# Reading a minibinder's interface with an MPN domain

The surface this binder covers has a helical stretch, where hydrophobic side chains lie close to arginines, and a neighbouring loop. It belongs to an MPN domain-containing protein from Pseudomonadota. The binder is a 63-residue miniprotein with two helices.

Target sequence: MAGQDVFSAEVLGAIYRHAAETYPEECCGFVFADARVHRGENIQNQLNERSPEVYRRSAANGYTFAVADTLLLNRSLRGDNPVRVIYHSHPDVGAYFSREDEDKALFMGQPIHPVTYLVVDVRAGEAMGAKLFEWNGEGFVCSREFPGNP

Starting binder: MSKIEALKKFIKIIDEELDDLEDDYYSGKSPLSERDMRKLGILTILRQEAINQLKKEEEEEEQ

Predicted structure:
Amino acid sequence: MAGQDVFSAEVLGAIYRHAAETYPEECCGFVFADARVHRGENIQNQLNERSPEVYRRSAANGYTFAVADTLLLNRSLRGDNPVRVIYHSHPDVGAYFSREDEDKALFMGQPIHPVTYLVVDVRAGEAMGAKLFEWNGEGFVCSREFPGNP
Amino acid sequence: MSKIEALKKFIKIIDEELDDLEDDYYSGKSPLSERDMRKLGILTILRQEAINQLKKEEEEEEQ
Repeated sequence: MAGQDVFSAEVLGAIYRHAAETYPEECCGFVFADARVHRGENIQNQLNERSPEVYRRSAANGYTFAVADTLLLNRSLRGDNPVRVIYHSHPDVGAYFSREDEDKALFMGQPIHPVTYLVVDVRAGEAMGAKLFEWNGEGFVCSREFPGNP
Repeated sequence: MSKIEALKKFIKIIDEELDDLEDDYYSGKSPLSERDMRKLGILTILRQEAINQLKKEEEEEEQ
């Protein structure tokens, strides 16, 4: 089906560049059904600074999209070119779907968005690869792995 | 009104509220307040749940 697989070398390359450029902090962004990559703004540091009791993580180990990015995501899901993938990077800890990642992706045990999640492993400023996580009805499972060389 | 029609109407109302938040943001009424941000979050969750329920109801009607 058109737009089902958005992971070309060009798309992965754009994501990996974003992740490497943002290291040692987490980057975040989207990939639309037409394979366009959108770099999001990670506002985790601002939230952590303003309300540390609510937002306990900094951008070194967490991410939150800026309002404009959240609005774009919601608008896309209502249209003909929806976001298919939400991506973020893990500096120095590997590409896994953490409890924090799951908590952000779920509301009362159900996915908030009908998307897949790509986690990029970044070490010493270099993207080492990525894993794709998909909801299987009970949890997020790794469905695909990508090498660091796009 | 059927469940399907009610869900569709509910989704439309949510979409109108999301449109209003977007319009407020881009018209230069910035930044969105914390209350507006919570509203955005709640509307997003409610919309997805309504969509999930709508799909379930449509599948049951086909059977």

All structures and outcomes here are computed, with each change in binding reflecting how a prediction model judges the interface rather than any measurement. Each candidate is made from the best design so far, called the parent, and compared with it.

## The first helix and the target's arginines

Binder E22, in the first helix, lies against target R75 and forms salt bridges with R75 and R78. Does E22→Q retain, exceed or fall short of the parent's predicted binding?

Result: It falls far short, and the model cannot place the binder reliably. Glutamine has nearly the shape of glutamate but no charge, which suggests that the arginines need an acidic partner here.

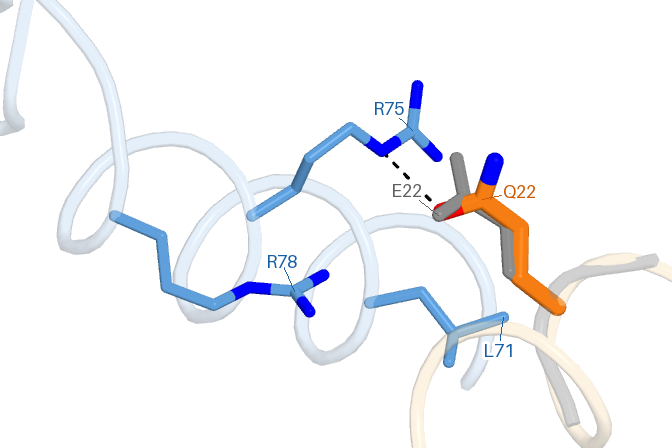
E22→Q near target L71, R75 and R78, with the old side chain gray, the new one orange and target residues blue. Dashes in these pictures mark polar contacts in a single prediction; the text counts only contacts that most of the models share.

E22→L puts a hydrophobic side chain in place of the same arginine-bound glutamate. True or false: this candidate is predicted to bind less tightly than the parent?

Result: True, by a wide margin, and its position on the target is uncertain. Leucine could lie along an arginine's carbon chain, but it cannot pair with the charged tip.

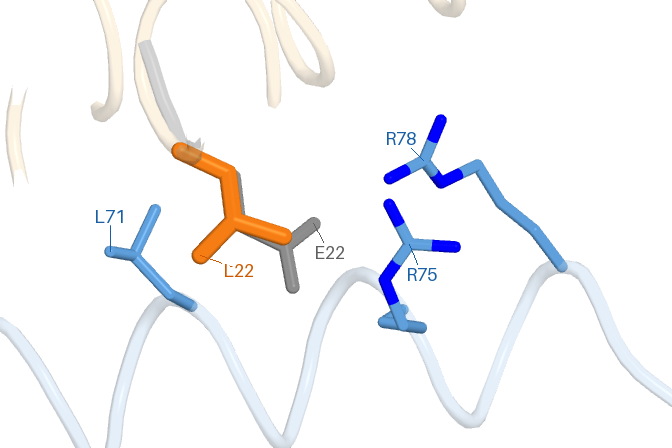
E22→L, laid onto the parent's pose, beside target L71, R75 and R78.

E22→Y offers R75 and R78 an aromatic ring instead of the acid. Is predicted binding tighter or looser?

Result: Much looser, again without a dependable pose. Tyrosine can stack with arginine, but that option apparently does not replace the salt bridges.

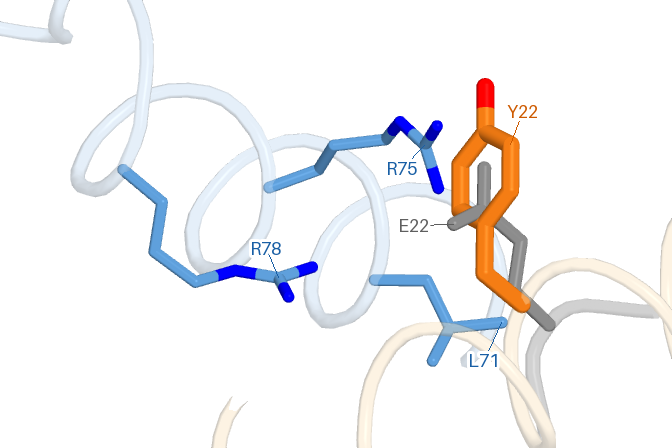
E22→Y with target L71, R75 and R78.

E22→S/E34→K/L40→A changes that glutamate and two residues in the binder's second helix. E34 forms a salt bridge with target R50, while L40 rests against target T70 and L71. On predicted binding, keep or toss?

Result: Toss; it worsens greatly, and no convincing complex emerges. The candidate removes an acid, puts a positive charge near R50 and shrinks a hydrophobic side chain. Any of these could hurt, and their effects cannot be separated.

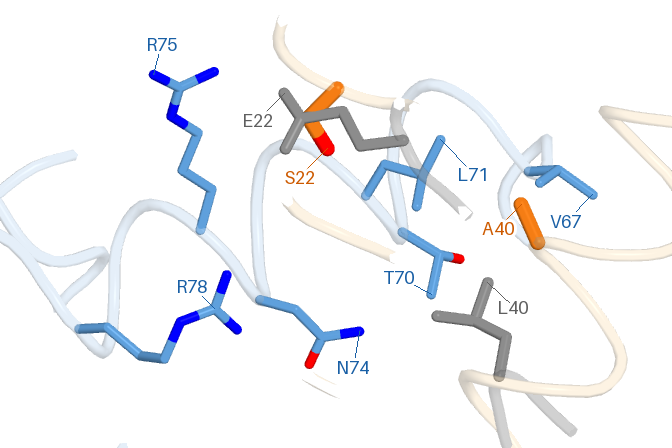
E22→S and L40→A among target V67, T70, L71, N74, R75 and R78.

## The target's loop and helical face

Binder Q48, in the second helix, touches I112 in the target's loop. How does Q48→N change predicted affinity?

Result: It raises it, and this candidate becomes the parent. N48 hydrogen-bonds to the backbone of I112, so the shorter amide may suit the distance to the loop. Other contacts shift too: binder E34 gains a hydrogen bond to target Y55, and binder L32 and M37 reach target L71 and T70 respectively, which binder L40 leaves.

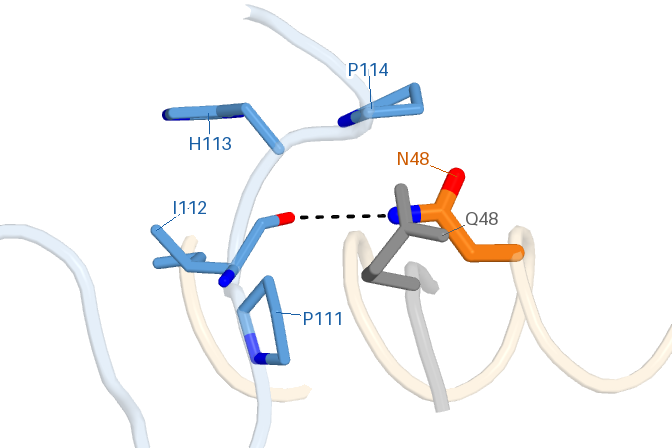
Q48→N beside target P111, I112, H113 and P114.

Binder Y26, in the first helix, only grazes target A68 and L71. Y26→F removes its hydroxyl. Does modelled binding hold, exceed the parent's or fall short?

Result: It falls far short. F26 settles against L71, but binder D15 loses its hydrogen bond to the backbone of target R78, binder L32 leaves target V67, and the E34 bond to Y55 disappears. The local contact does not explain the drop, which may reflect a wider shift in this parent's fit.

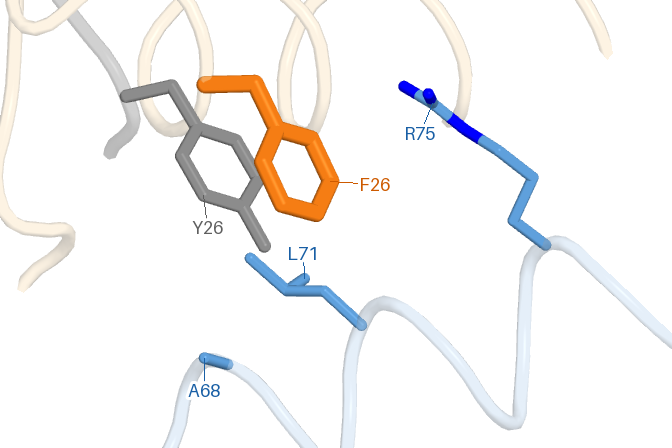
Y26→F near target A68, L71 and R75.

E22→D shortens the acid that pairs with target R75 and R78. True or false: predicted binding is weaker than the parent's?

Result: True, much weaker. D22 keeps the salt bridges, but binder D15 loses its salt bridge and backbone hydrogen bond to R78, and binder D19 loses its salt bridge to R75. The shorter reach may alter how the helix sits, so charge alone seems insufficient in this parent.

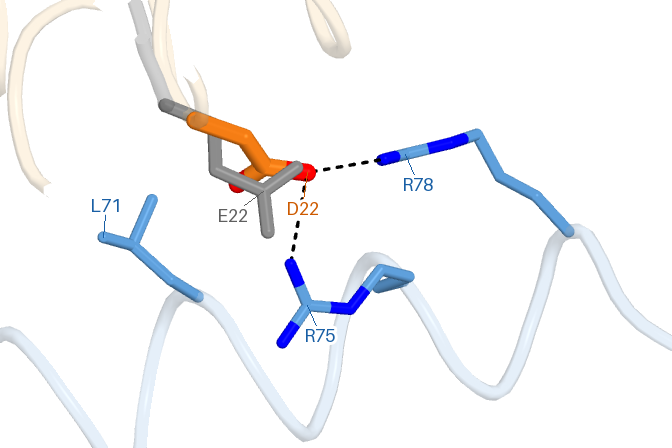
E22→D facing target L71, R75 and R78.

Binder M37, in the second helix, lies against target V67 and T70. Does the model expect tighter or looser binding after M37→R?

Result: Far looser. R37 still touches V67 and adds a hydrogen bond to the backbone of target F65, but gives up T70. A nonpolar side chain probably suits this patch better, even at the expense of a hydrogen bond.

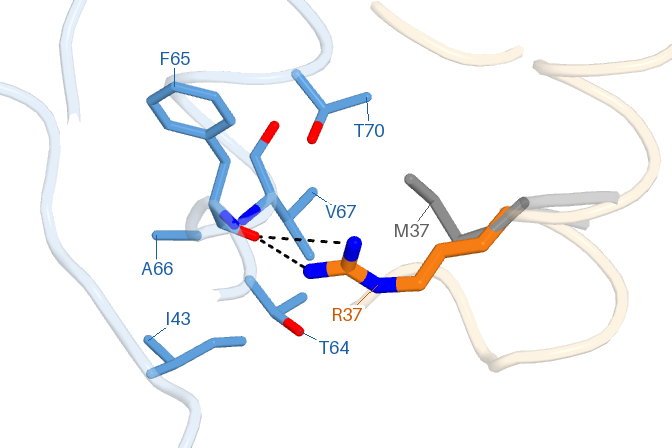
M37→R among target I43, T64, F65, A66, V67 and T70.

E22→L now comes up in the parent carrying N48, where E22 still pairs with target R75 and R78. Keep or toss, going by predicted binding?

Result: Toss; it is far weaker, with no trustworthy placement. The change at the loop evidently does not make up for removing this acid.

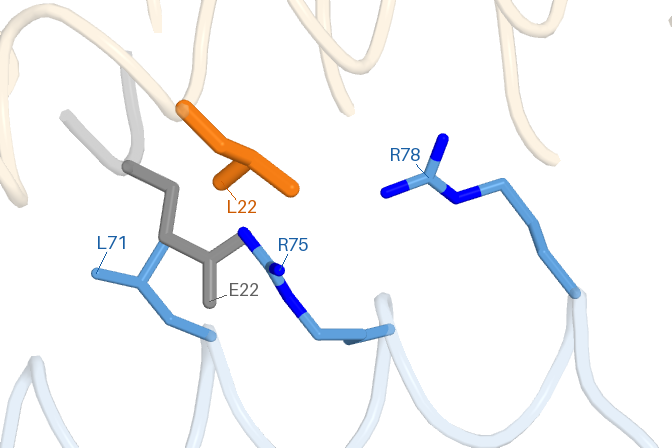
E22→L next to target L71, R75 and R78.

Binder I45, in the second helix, contacts F107 and I112 in the target's loop. What does I45→A do to predicted affinity?

Result: It raises it, giving a new parent with A45 and N48. Alanine still touches both residues. Binder N48 now rests against I112 and moves its hydrogen bond to the backbone of target P111, while binder L40 trades target N74 for L71. The smaller side chain plausibly lets the helix sit more comfortably against the loop.

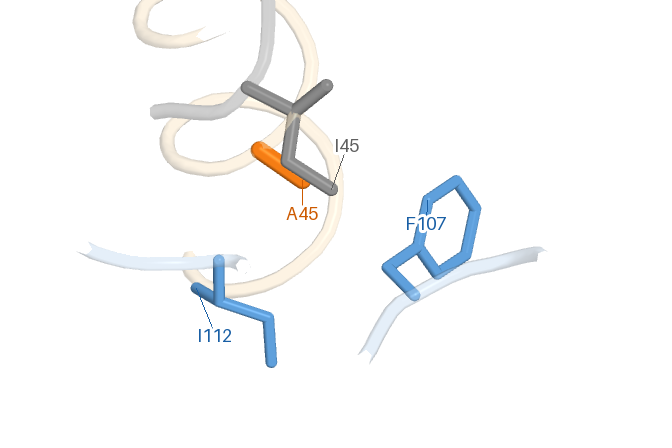
I45→A against target F107 and I112.

## Across both helices

In K3→P/E22→D/T44→A, binder K3 has no lasting contact with the target, and E22 pairs with target R75 and R78. Binder T44 hydrogen-bonds to target N74 and touches N74 and I112. Does the combination match, exceed or fall short of the parent's predicted binding?

Result: It exceeds it, and all three mutations pass into the new parent. P3 stays clear of the target, D22 keeps the salt bridges, and A44 only brushes N74, I112 and H113. Binder R47 gains a hydrogen bond to the backbone of target L77, and binder L40 regains N74.

D15 and D19 lose the same bonds as with E22→D alone, so those losses cannot by themselves explain the earlier drop. Smaller residues at binder positions 44 and 45 might accommodate the shorter acid, but no single mutation can be credited.

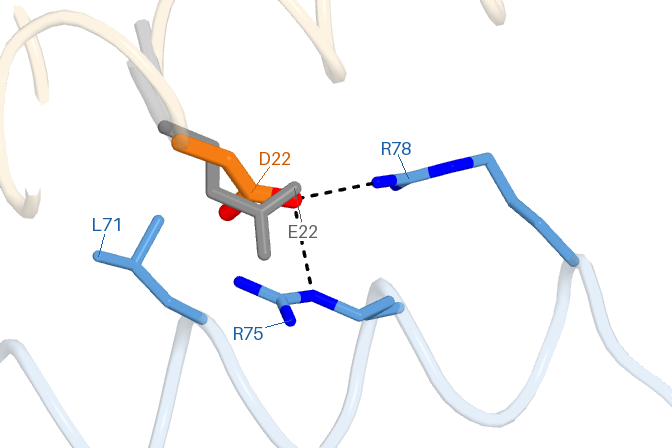
E22→D with target L71, R75 and R78.

Y26→F returns in this parent, where binder Y26 skims target A68, L71 and R75. True or false: the candidate is expected to bind less tightly?

Result: False; predicted binding is roughly equal, and the parent stays. F26 again meets L71, this time without disturbing other contacts. The effect of removing the hydroxyl seems to depend on the rest of the binder.

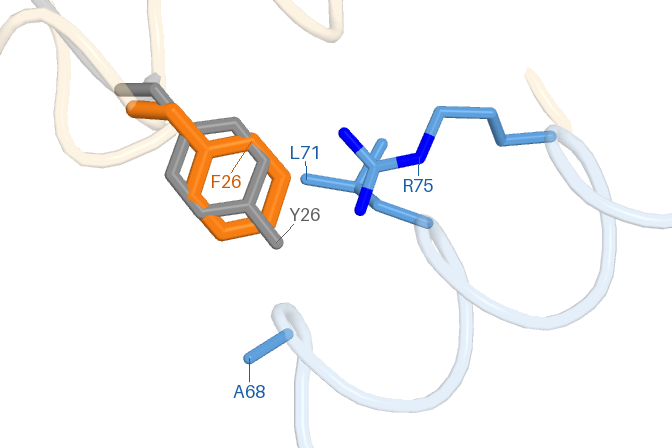
Y26→F alongside target A68, L71 and R75.

L32→K/A45→F/R47→L alters three contact points. Binder L32, in the connecting loop, covers target V67 and L71, and A45 meets target F107 and I112. Binder R47 lies along target R78 and bonds to the backbone of L77. Is modelled binding tighter or looser?

Result: Much looser, and the model finds no reliable docking. A charge on the hydrophobic patch, crowding at the target's loop or the lost hydrogen bond could each contribute.

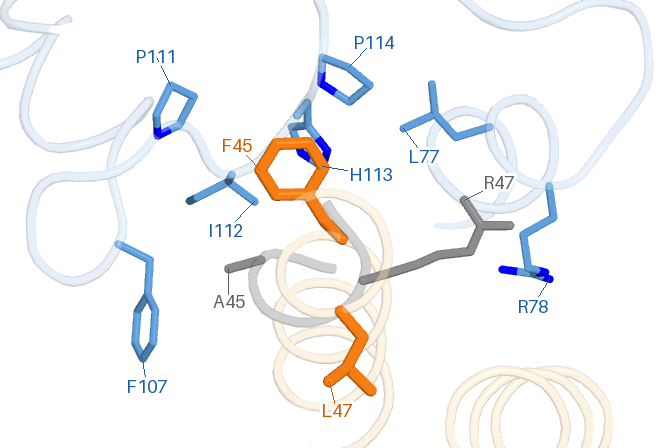
A45→F and R47→L, laid onto the parent's pose, near target L77, R78, F107, P111, I112, H113 and P114.

## The second helix and the connecting turn

Binder E34 forms a salt bridge with target R50, and both touches and hydrogen-bonds to target Y55. For predicted binding, is E34→Q one to keep or toss?

Result: Either; it is about the same, so the parent keeps E34. Q34 loses the salt bridge, preserves the hydrogen bond and touches target L47. This charge appears dispensable, in contrast to the one at binder position 22.

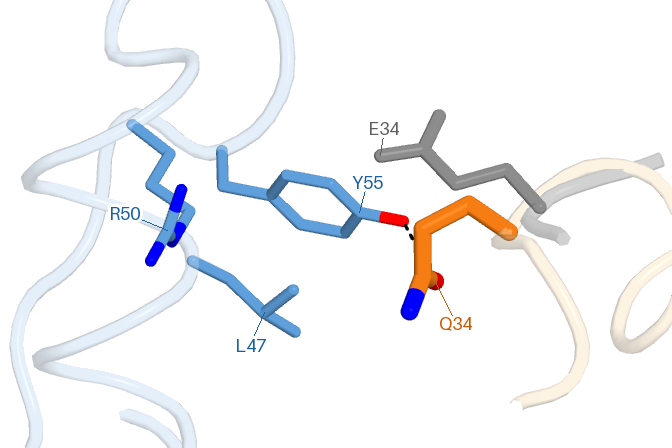
E34→Q near target L47, R50 and Y55.

Binder R38, in the second helix, makes no consistent contact with the target. How does R38→M affect predicted affinity?

Result: It leaves it essentially unchanged, and the mutation is not carried forward. M38 also stays off the target, which probably explains the tolerance, although binder Y26 gains a contact with target L71.

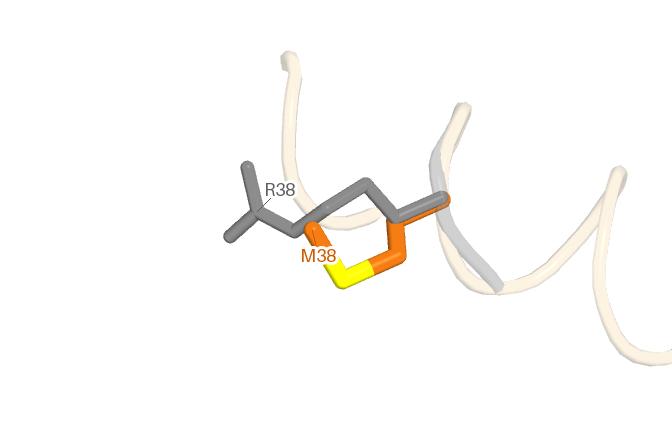
R38→M, with no target residue close enough to draw.

Binder L46, in the same helix, also lacks a stable target contact. Does L46→A retain, exceed or fall short of the parent's computed binding?

Result: It roughly retains it, and the parent stands. A46 does not engage the target either. Trimming this side chain brings none of the benefit seen at neighbouring position 45, presumably because only that one meets the loop.

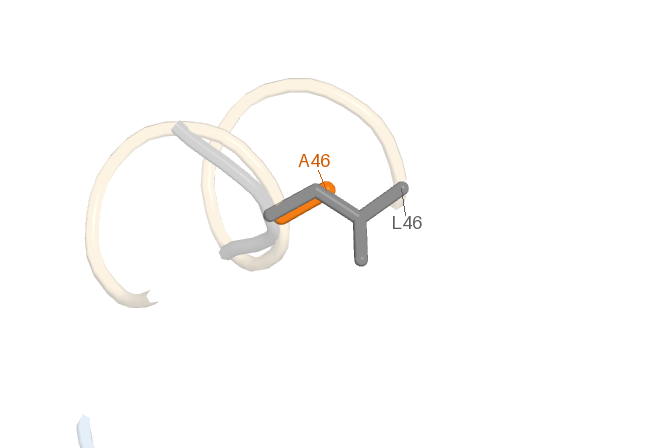
L46→A, with no target residue near enough to show.

Y26→M replaces the binder ring that brushes target A68, L71 and R75 with a flexible chain. True or false: predicted binding weakens?

Result: True. M26 makes no lasting target contact, and binder L32 loses target V67. Since phenylalanine is tolerated in this parent, a ring at position 26 may help support the nearby hydrophobic contacts.

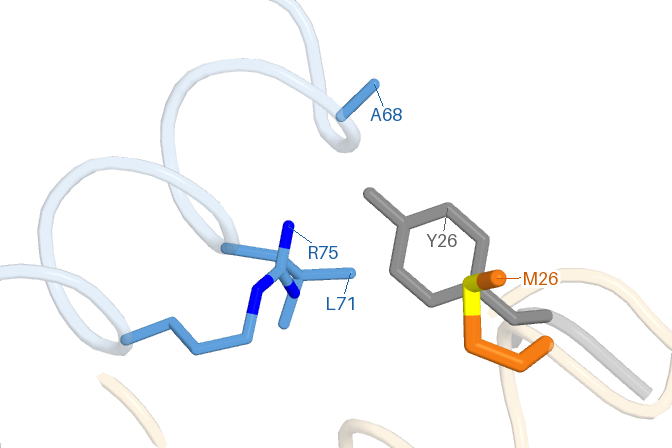
Y26→M beside target A68, L71 and R75.

In E17→G/K29→G/M37→Q, binder E17 in the first helix and K29 in the connecting loop have no regular target contacts, while M37 touches target V67 and T70. Tighter or looser, as predicted?

Result: Looser. The glycines remain off the target, and Q37 keeps V67 but loses T70, as arginine did. That fits a nonpolar preference at position 37, though the glycines could also destabilize the binder's fold.

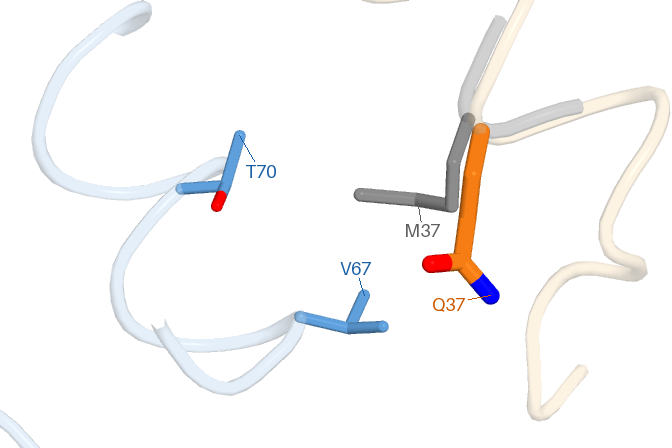
M37→Q next to target V67 and T70.

## The whole interface

The best design carries K3→P/E22→D/T44→A/I45→A/Q48→N. It is predicted to bind far better than the starting binder, and the model is confident in its interface.

Final binder: MSPIEALKKFIKIIDEELDDLDDDYYSGKSPLSERDMRKLGILAALRNEAINQLKKEEEEEEQ

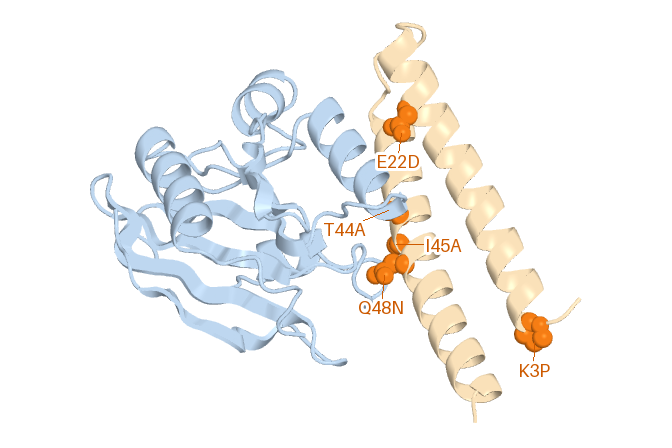
The final complex, with the target pale blue, the binder pale orange and side chains that differ from the start as orange spheres.

The predictions favor an acid at binder position 22, facing target R75 and R78, with binder D19 also pairing with R78. Every uncharged replacement at 22 fares badly. Aspartate appears in the best design but does poorly alone in an earlier parent, so its value depends on its surroundings.

Over target V67, A68, T70 and L71, the favored design presents hydrophobic surfaces from binder Y25, L32, M37 and L40. A ring at position 26 does better than methionine, and tyrosine is the safer choice across parents.

At the target's loop, the predictions prefer a small residue at binder position 45, against F107 and I112, and a short amide at 48 that bonds to the backbone. Binder I42 adds contact with F107, and binder R47 bonds to the backbone of nearby L77. Position 34 accepts an acid or an amide beside target Y55, while 38 and 46 tolerate the changes tried.

The modelled results argue against removing the charge at 22, putting a charged or polar residue at 37, and adding bulk at 45.